The starting design is an antibody Fv modelled against a HIT domain-containing protein from Asticcacaulis.

Target sequence: MSDFIVDPRIEASSIRLGDLRLCELRLQNDARFPWLVLLPKRAGLIELTDVLSEDDAALWADIRAAEKLARLAAAHLGFPVTKINIANLGNIVAQLHIHIIARNDRDPAWPGPVWGFGQAEPFAPERIDALVQTLKTNF

Starting design: VH: QVQLQESGPGLVKPSQTLSLTCSFSGFSKSLYSLVIGWIRQPSGKGLEWLAHIVFRGKKYYNPSLKSRLTISKDTSKNQVSLKITSVTAADTAVYFCAHAAAKTLDFDYWGQGTLVTVSS VL: DIQMTQSTSSLSASVGDRVTITCRASQSIRNFLNWYQQKPGKAVKLLIYYTNKLQSGVPSRFSGSGSGTDYTLTISSLQQEDFATYFCQQTNEIPFTFGQGTKLEIK

The predicted pose of the binder on its target:
Amino acid sequence: MSDFIVDPRIEASSIRLGDLRLCELRLQNDARFPWLVLLPKRAGLIELTDVLSEDDAALWADIRAAEKLARLAAAHLGFPVTKINIANLGNIVAQLHIHIIARNDRDPAWPGPVWGFGQAEPFAPERIDALVQTLKTNF
Amino acid sequence: QVQLQESGPGLVKPSQTLSLTCSFSGFSKSLYSLVIGWIRQPSGKGLEWLAHIVFRGKKYYNPSLKSRLTISKDTSKNQVSLKITSVTAADTAVYFCAHAAAKTLDFDYWGQGTLVTVSS
Amino acid sequence: DIQMTQSTSSLSASVGDRVTITCRASQSIRNFLNWYQQKPGKAVKLLIYYTNKLQSGVPSRFSGSGSGTDYTLTISSLQQEDFATYFCQQTNEIPFTFGQGTKLEIK
């Protein structure tokens, strides 16, 4: 049986927050946006449609939970929320991962997508620890 | 900009523990989020990736040496350390620390390297 | 482990030549292929990452190409400072592995 292993690039660019029903939830290490990432904990998933139908309900429950947590992250960061972006790309990192990103009309990439925009701005140590703790206590 | 410097003992006797330190500076505002790895090169030979440590301290090791390697990060000192236990002559090499870009894990900035000789 | 093979260990060329260095992976590495330059007594320098992306500060005469298992570094017009050893490296999966190196020498 294949193990679920997070791709090294996702490990290098994000912080594990914990597990939801189906997914591991992670915080993208980019202070410019309140940005969460879901990874369904099944080996070998590439496309969103590779998720088996018996996992659909758990996946959608996790997406809804991740949006609530993205809004909580936004509140913690003083980030007004105009929109939530939800997307699966995978052109570089093929392992299935779903982005949940809070956006506002003054964020640095608005109205464009965040992918390919500028350089990631890692969180300062003192800020990231407080944010991670807040998110973990509200699972 | 980004600068890395290795520090090591120069000479180590067989069966001892080799300890290396990487000091780094010139980074932007989020110092502990760096991906730092260790690569070595025996004289006249190729490069061998040993380990790397990522954000919040998760560690990855070359499986061929995993039982002998320990990598650690001290963000208060801006240092990453590597220990190799039970060294033999096969561990004689130039040791490099290097930064890796998180998105593609290419090693974009390298230290100058430090020679470690394992000899009786 | 993914083995990286640079079939040519040494290559002689003259200033102004077009030089091609090849690298083959034992399995697909999905473009996670980097090229490094090493000169004696100098720090290793990243030239190309993700197959064909030029690292900042690297001259445009360097380029990379390839896919799957077969990758190429090209120097379009060799300069005196380009005589060095060149390594490919895959970062598709751990352990990250390097080719044996290709030494580029003055003819």
């Amino acid at each position: 049986m294949s193990d679920f292993i997070v791709d090294p690039r996702i490990e290098a660019s994000s912080i594990r927050l914990g597990d939801l029903r189906l997914c591991e939830l992670r915080l993208q290490n980019d202070a410019r946006f309140p940005w969460l990432v879901l990874l369904p904990k099944r080996a070998g998933l590439i496309e969103l449609t590779d998720v088996l139908s018996e996992d659909d309900a758990a996946l959608w429950a996790d997406i809804r939970a991740a949006e609530k947590l993205a809004r909580l992250a936004a509140a913690h960061l003083g980030f007004p929320v105009t929109k939530i972006n939800i997307a699966n790309l995978g052109n570089i990192v093929a392992q299935l991962h779903i982005h949940i990103i809070a956006r506002n009309d003054r964020d640095p990439a608005w109205p464009g997508p965040v992918w390919g925009f500028g350089q990631a701005e890692p969180f300062a140590p003192e800020r990231i620890d407080a944010l991670v703790q807040t998110l973990k206590t509200n699972f | 900009q980004v600068q890395l410097q290795e520090s090591g003992p120069g000479l180590v006797k067989p069966s001892q523990t080799l300890s290396l330190t990487c000091s780094f500076s010139g980074f932007s505002k989020s110092l502990y989020s760096l991906v730092i790895g260790w690569i070595r090169q025996p004289s006249g030979k190729g490069l061998e990736w040993l380990a790397h440590i990522v954000f919040r301290g998760k560690k990855y090791y070359n499986p061929s040496l995993k039982s002998r390697l320990t990598i650690s990060k001290d963000t208060s000192k801006n240092q990453v350390s590597l220990k190799i236990t039970s060294v033999t002559a096969a561990d004689t090499a130039v040791y490099f620390c290097a930064h890796a870009a998180a998105k593609t894990l290419d090693f974009d900035y390298w230290g100058q390297g430090t020679l470690v000789t394992v000899s009786s | 482990d993914i083995q990286m093979t640079q079939s040519t260990s040494s290559l002689s060329a003259s200033v102004g030549d077009r030089v091609t260095i090849t690298c083959r992976a034992s399995q697909s590495i999905r473009n996670f292929l980097n090229w490094y330059q090493q000169k004696p007594g100098k720090a290793v320098k990243l030239l190309i990452y993700y197959t064909n992306k030029l690292q900042s500060g690297v001259p445009s005469r360097f380029s990379g190409s390839g896919s799957g298992t077969d990758y190429t570094l090209t120097i379009s017009s060799l300069q005196q400072e380009d005589f060095a050893t060149y390594f490919c490296q895959q970062t598709n999966e751990i352990p990250f592995t390097f080719g044996q190196g290709t030494k580029l020498e003055i003819k």

Binder residues are marked HC (heavy chain) or LC (light chain), and numbering runs sequentially along each chain. Every structure and every effect on binding here is computed by a prediction model, not measured.

Much of the binder gathers around one short target helix. HC L105 rests on target P8 and R9, HC K58 and Y60 meet target E11, and HC V54 and A102 cover target A12. LC F32, T91 and N92 surround target R9. Further out, the light chain reaches target loop residue I92, and HC Y32 lies against target P125 and I128.

Problem: How does HC V54A alter the interaction with the target?

Solution: The predicted interaction is diminished. This CDR-H2 valine sits against target A12, and with alanine the binder cannot be placed reliably. Removing two methyl groups probably leaves a gap. The starting design remains the current lead.

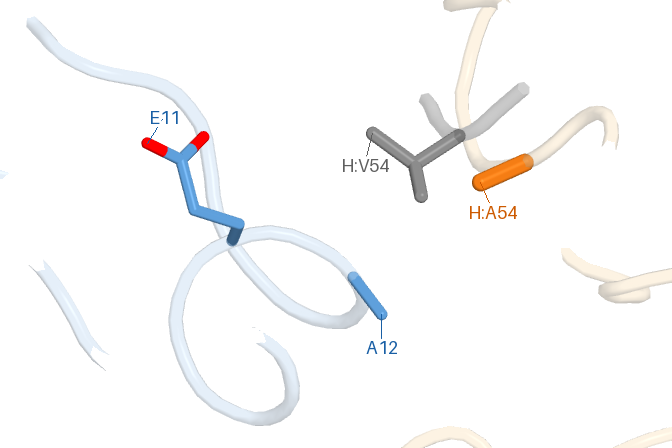
HC V54A near target E11 and A12, with the old side chain gray, the new one orange and target residues blue. In every panel, a dashed line is a polar contact in that particular model; the discussion ignores those that don't recur across predictions.

Problem: What does HC K58Y do to the interaction?

Solution: It is predicted to loosen it. The CDR-H2 lysine lies along target E11 and forms a salt bridge with it. Tyrosine cannot supply that charge, which may be why the variant finds no dependable binding position.

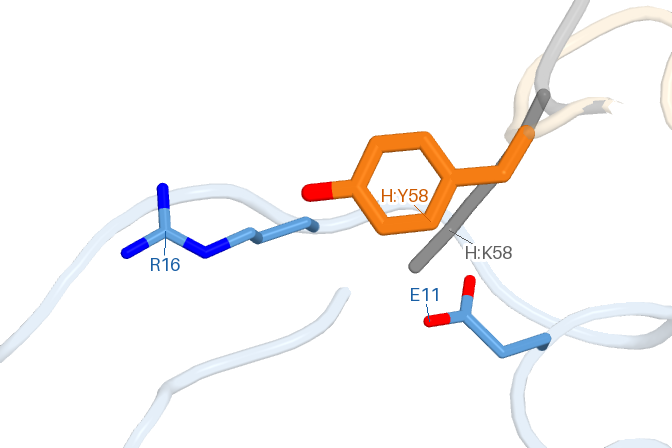
HC K58Y, laid onto the earlier design's pose, with target E11 and R16.

Problem: True or false: HC A102V would cost the binder some binding.

Solution: True, a loss is predicted. This CDR-H3 alanine fits against target A12 and S13. The variant's placement is uncertain, but a branched side chain plausibly needs more room than the helix allows.

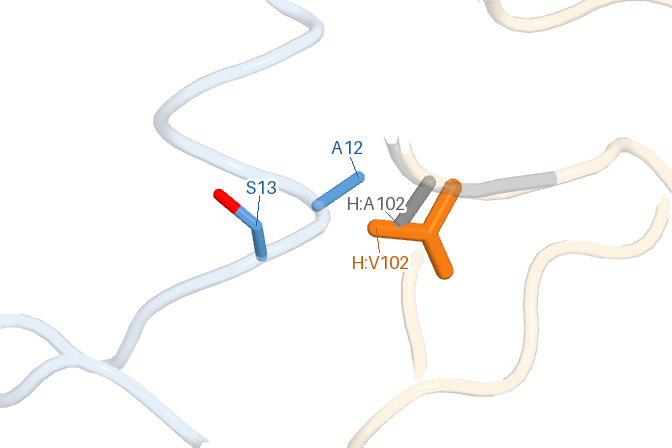
HC A102V beside target A12 and S13.

Problem: Does HC F55M + LC F32Y + LC N92Y strengthen binding?

Solution: No, predicted binding gets weaker. In the current lead, HC F55 contacts target I15, N29 and I128, LC F32 contacts target R9 and I92, and the LC N92 backbone hydrogen-bonds to target R9. The variant yields no trustworthy complex, and the three effects cannot be separated.

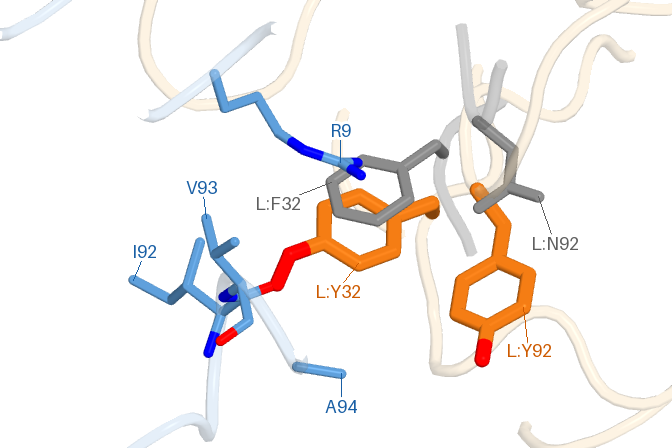
LC F32Y + LC N92Y with target R9, I92, V93 and A94.

Problem: Would HC T104K make a stronger or a weaker candidate?

Solution: Weaker, the prediction suggests. The CDR-H3 threonine only grazes target R9. Lysine would bring a positive charge near that arginine, so repulsion is possible, though the modelled arrangement is too doubtful to show it.

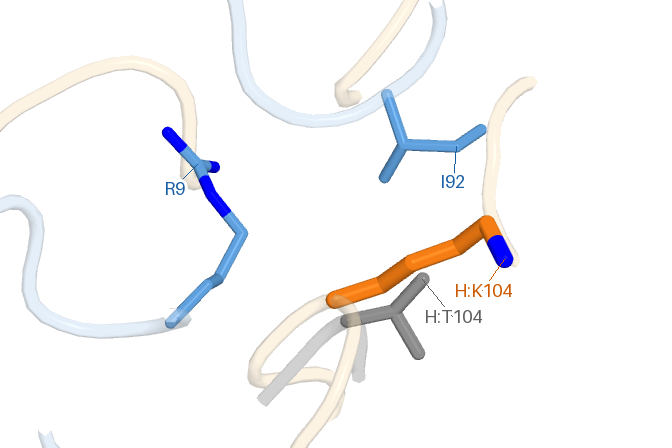
HC T104K near target R9 and I92.

Problem: Does the LC F32E variant hold onto the target as well as the current lead?

Solution: No, it is expected to hold on less well. The CDR-L1 ring spans target R9 and I92, and with glutamate no clear binding mode emerges. A complementary charge apparently cannot replace that broad surface.

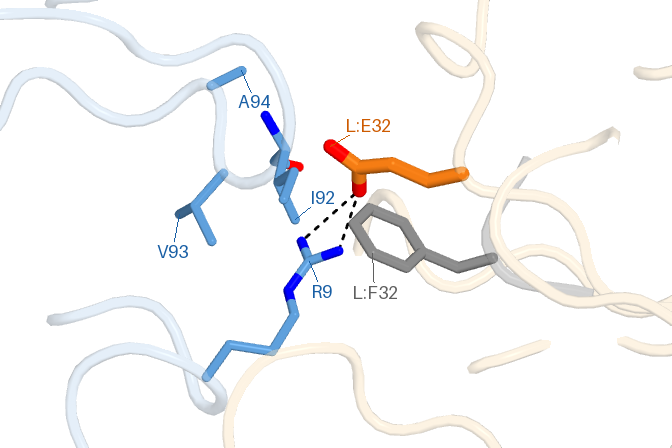
LC F32E with target R9, I92, V93 and A94.

Problem: How does HC T104F alter the interaction?

Solution: The predicted interaction is greatly enhanced. Where threonine merely brushed target R9, phenylalanine settles against target I92. Covering this hydrophobic side chain probably drives the gain, and a ring suits the job better than lysine. Meanwhile, HC Y60 trades its hydrogen bond to target E11 for contact with target P8, and HC F55 loses contact with target I15 and N29. This variant becomes the current lead.

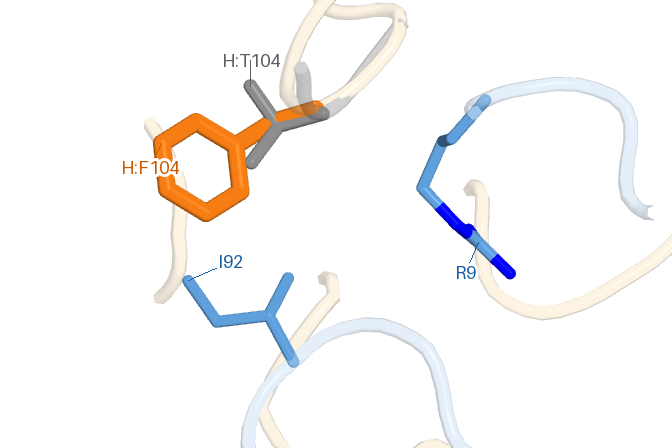
HC T104F near target R9 and I92.

Problem: What does LC Y50S do to the interaction?

Solution: It loosens the modelled interaction sharply, leaving the binder's position unresolved. The CDR-L2 tyrosine only skims target N91 and I92, too little contact to explain so large a loss. Its ring may support neighbouring binder residues.

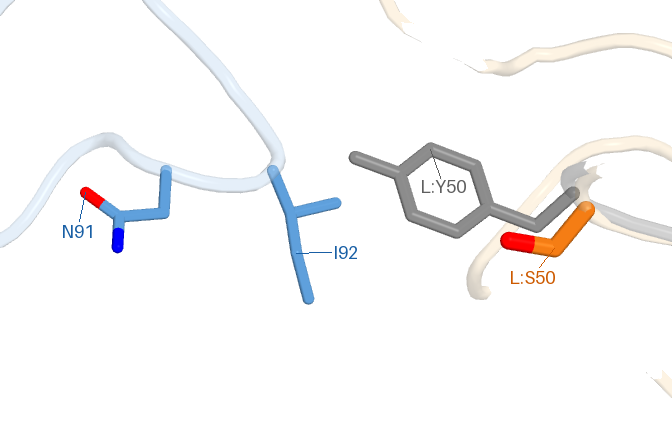
LC Y50S beside target N91 and I92.

Problem: True or false: HC V35L + HC V54I + LC R30W would cost some binding.

Solution: True, and the predicted loss is large. HC V35 lightly touches target A12, HC V54 rests against it, and LC R30 hydrogen-bonds to the backbone of target I92 while lying near the like-charged target R9. All three replacements are bulkier, so crowding could explain why no credible complex forms, but no single mutation can be blamed.

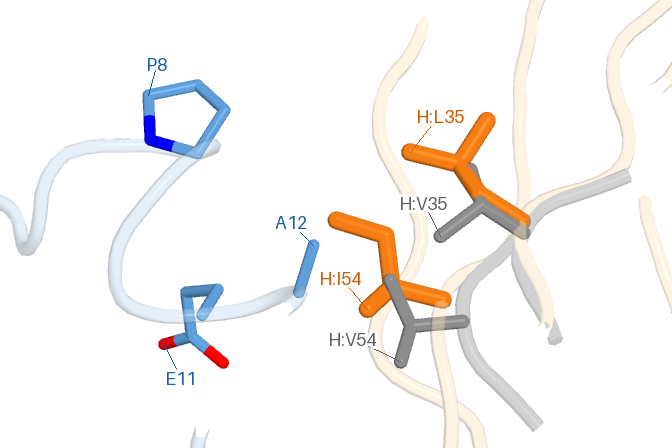
HC V54I + HC V35L with target P8, E11 and A12.

Problem: Does LC I94Q strengthen binding?

Solution: No, computed binding gets much weaker, and the binder has no reliable placement. This CDR-L3 isoleucine makes only glancing contact with target P8. A polar amide may suit the proline ring poorly, although that hardly accounts for the size of the drop.

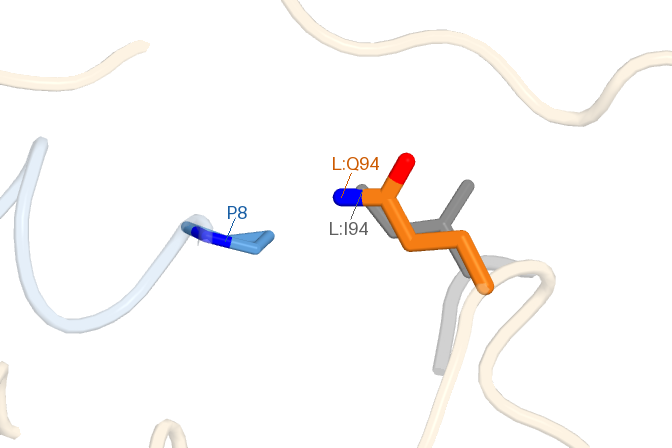
LC I94Q beside target P8.

Problem: Would HC R56F + LC Y50F + LC T91S make a stronger or a weaker candidate?

Solution: Stronger, by prediction, and it becomes the current lead. The contacts do not explain why. The salt bridge from HC R56 to target D129 disappears, neither new phenylalanine touches the target consistently, and LC S91 keeps threonine's backbone hydrogen bond to target R9. HC S30 and Y32 also lose their packing against target P122 and P125, respectively. All three mutations carry forward, with their individual contributions unknown.

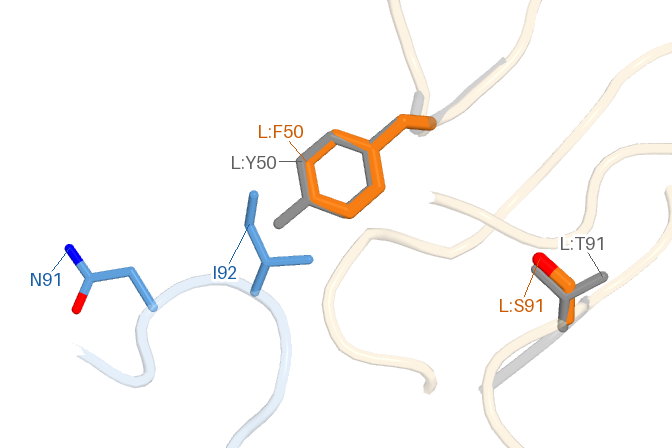
LC T91S + LC Y50F with target N91 and I92.

Problem: Does HC S30I + HC S33T + LC R30L hold on as well as the current lead?

Solution: No, it is predicted to hold on less well. In CDR-H1, HC T33 keeps serine's hydrogen bonds to target N29 and the A12 backbone, and adds packing against target A12 and I15. However, HC I30 gives up a hydrogen bond to the target F123 backbone and contact with target A124, only grazing target P125. LC L30 removes a positive charge near target R9 but loses the bond to the target I92 backbone, and LC S91 releases target R9. The lost hydrogen bonds may together outweigh the added packing.

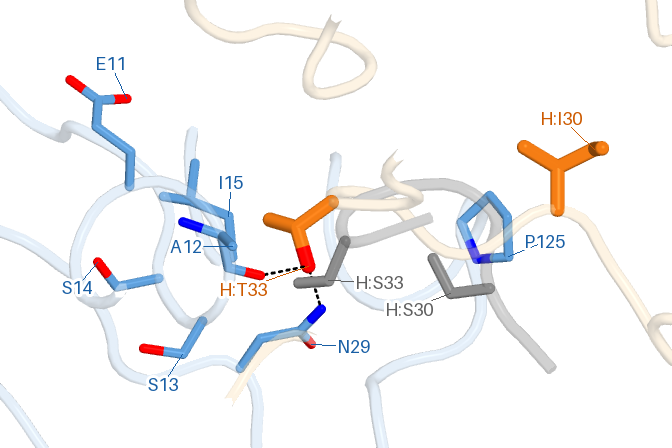
HC S33T + HC S30I with target residues including A12, I15, N29 and P125.

Problem: How does HC L105N alter the interaction?

Solution: The computed interaction is severely diminished, with no convincing bound arrangement. This CDR-H3 leucine covers target P8 and R9. The polar asparagine is probably a poor match for the proline ring and the arginine's hydrocarbon stem.

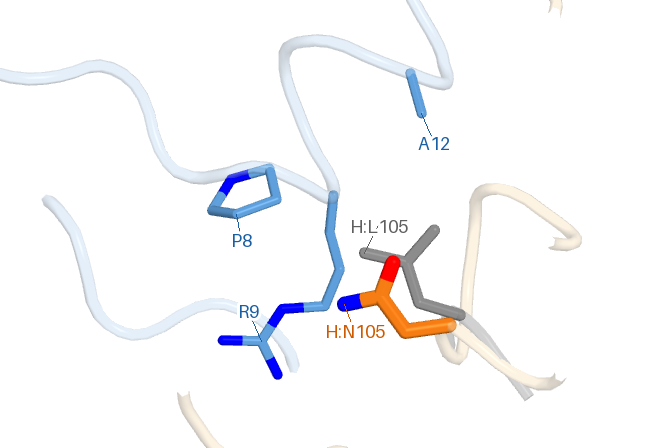
HC L105N near target P8, R9 and A12.

Problem: What does HC F56H do to the interaction?

Solution: It is predicted to tighten it. Phenylalanine has no lasting contact at this CDR-H2 position, whereas histidine hydrogen-bonds to target E11 and the backbones of target E11 and S14, and packs against target E11 and I15. Its ring nitrogens seem to suit this partly polar patch. HC Y32 also shifts onto target F123, A124 and P125, giving up target I128 and a hydrogen bond to target D129. This variant becomes the current lead.

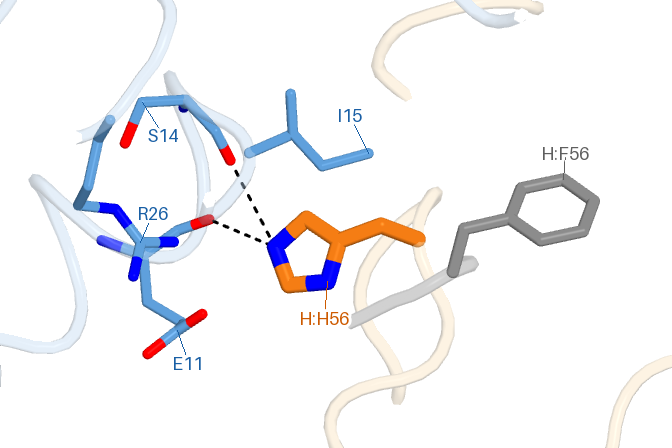
HC F56H with target E11, S14, I15 and R26.

Problem: True or false: LC S91E would cost some binding.

Solution: True, predicted binding falls. Glutamate retains this CDR-L3 position's backbone hydrogen bond to target R9 but gains no salt bridge, and LC N92 loses its own bond to that arginine. The longer, charged side chain may disturb the loop.

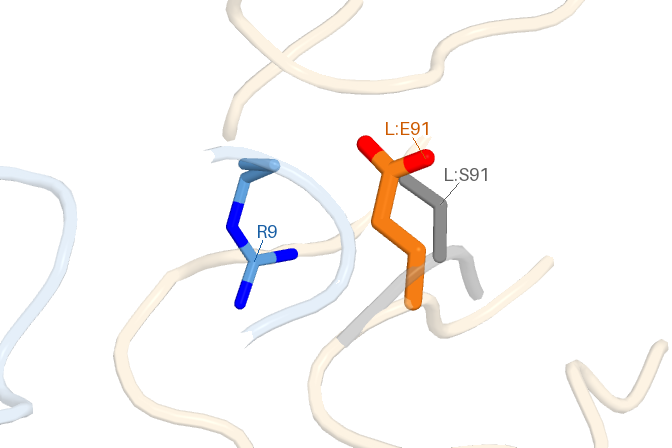
LC S91E beside target R9.

Problem: Does LC S91Y strengthen binding?

Solution: No, modelled binding gets weaker. The backbone bond to target R9 survives and HC F55 gains contact with target A12, so the contacts offer no explanation. Taken with glutamate, the result suggests that this position prefers a small side chain.

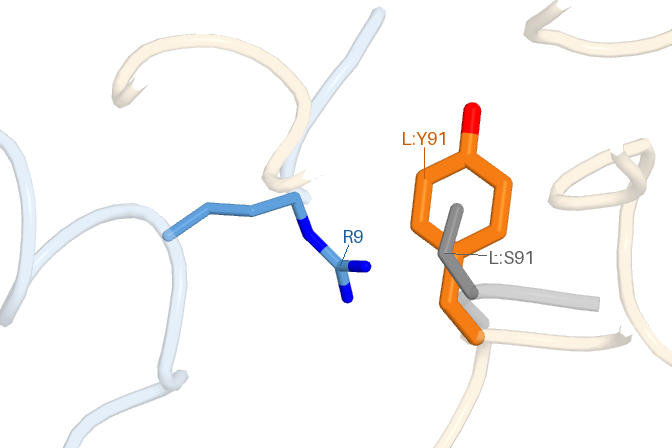
LC S91Y beside target R9.

Problem: Would LC F32E, made in the current lead, give a stronger or a weaker candidate?

Solution: Much weaker, according to the prediction. Glutamate lies against target R9 and forms a salt bridge with it, and LC R30 gains contact with target A94. Yet the ring's contact with target I92 is gone, as are the backbone bonds from LC S91 and N92 to target R9. Phenylalanine may hold the arginine where those bonds can form.

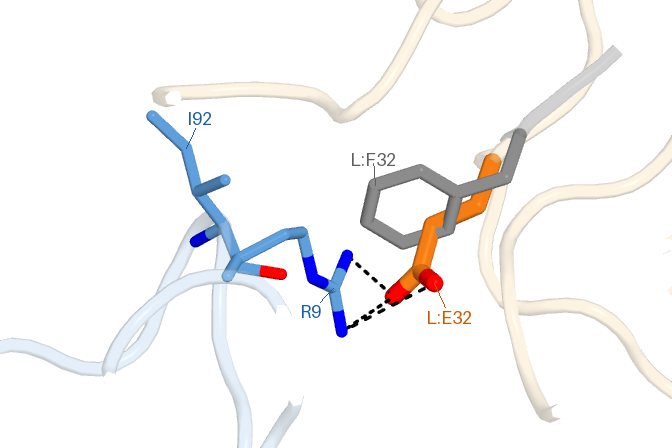
LC F32E with target R9 and I92.

The best design overall carries HC R56H + HC T104F + LC Y50F + LC T91S. It is predicted to bind far better than the starting design, and its interface is modelled with confidence.

Final design: VH: QVQLQESGPGLVKPSQTLSLTCSFSGFSKSLYSLVIGWIRQPSGKGLEWLAHIVFHGKKYYNPSLKSRLTISKDTSKNQVSLKITSVTAADTAVYFCAHAAAKFLDFDYWGQGTLVTVSS VL: DIQMTQSTSSLSASVGDRVTITCRASQSIRNFLNWYQQKPGKAVKLLIYFTNKLQSGVPSRFSGSGSGTDYTLTISSLQQEDFATYFCQQSNEIPFTFGQGTKLEIK

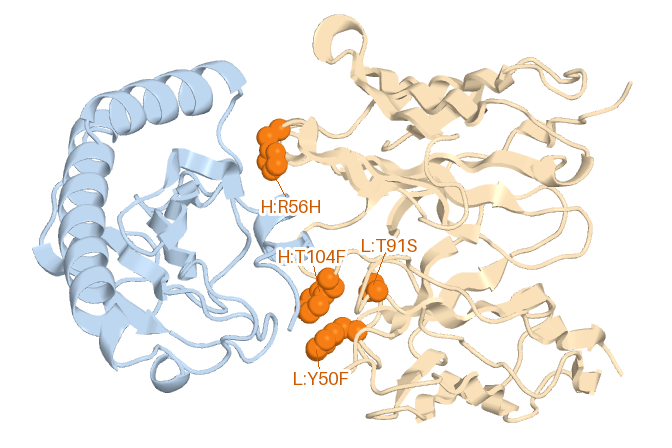
The whole final complex, with the target pale blue, the binder pale orange and side chains that differ from the start as orange spheres.

For this target, the predictions favor hydrophobic cover over P8, R9 and I92, supplied by leucine at HC 105, isoleucine at LC 94 and phenylalanines at HC 104 and LC 32. Target R9 is best held by that packing together with backbone hydrogen bonds from LC 91 and 92, with a small side chain at LC 91. Target A12 suits compact partners, alanine at HC 102 and valine at HC 54. Around target E11, the predictions favor a hydrogen-bonding histidine at HC 56 and lysine at HC 58. At LC 50 an aromatic ring appears useful despite making little contact.

The predictions argue against extra bulk beside target A12, lysine at HC 104, and polar replacements for the side chains covering target P8. They also discourage glutamate at LC 32 or 91, where offering target R9 an opposite charge costs backbone hydrogen bonds that already hold it.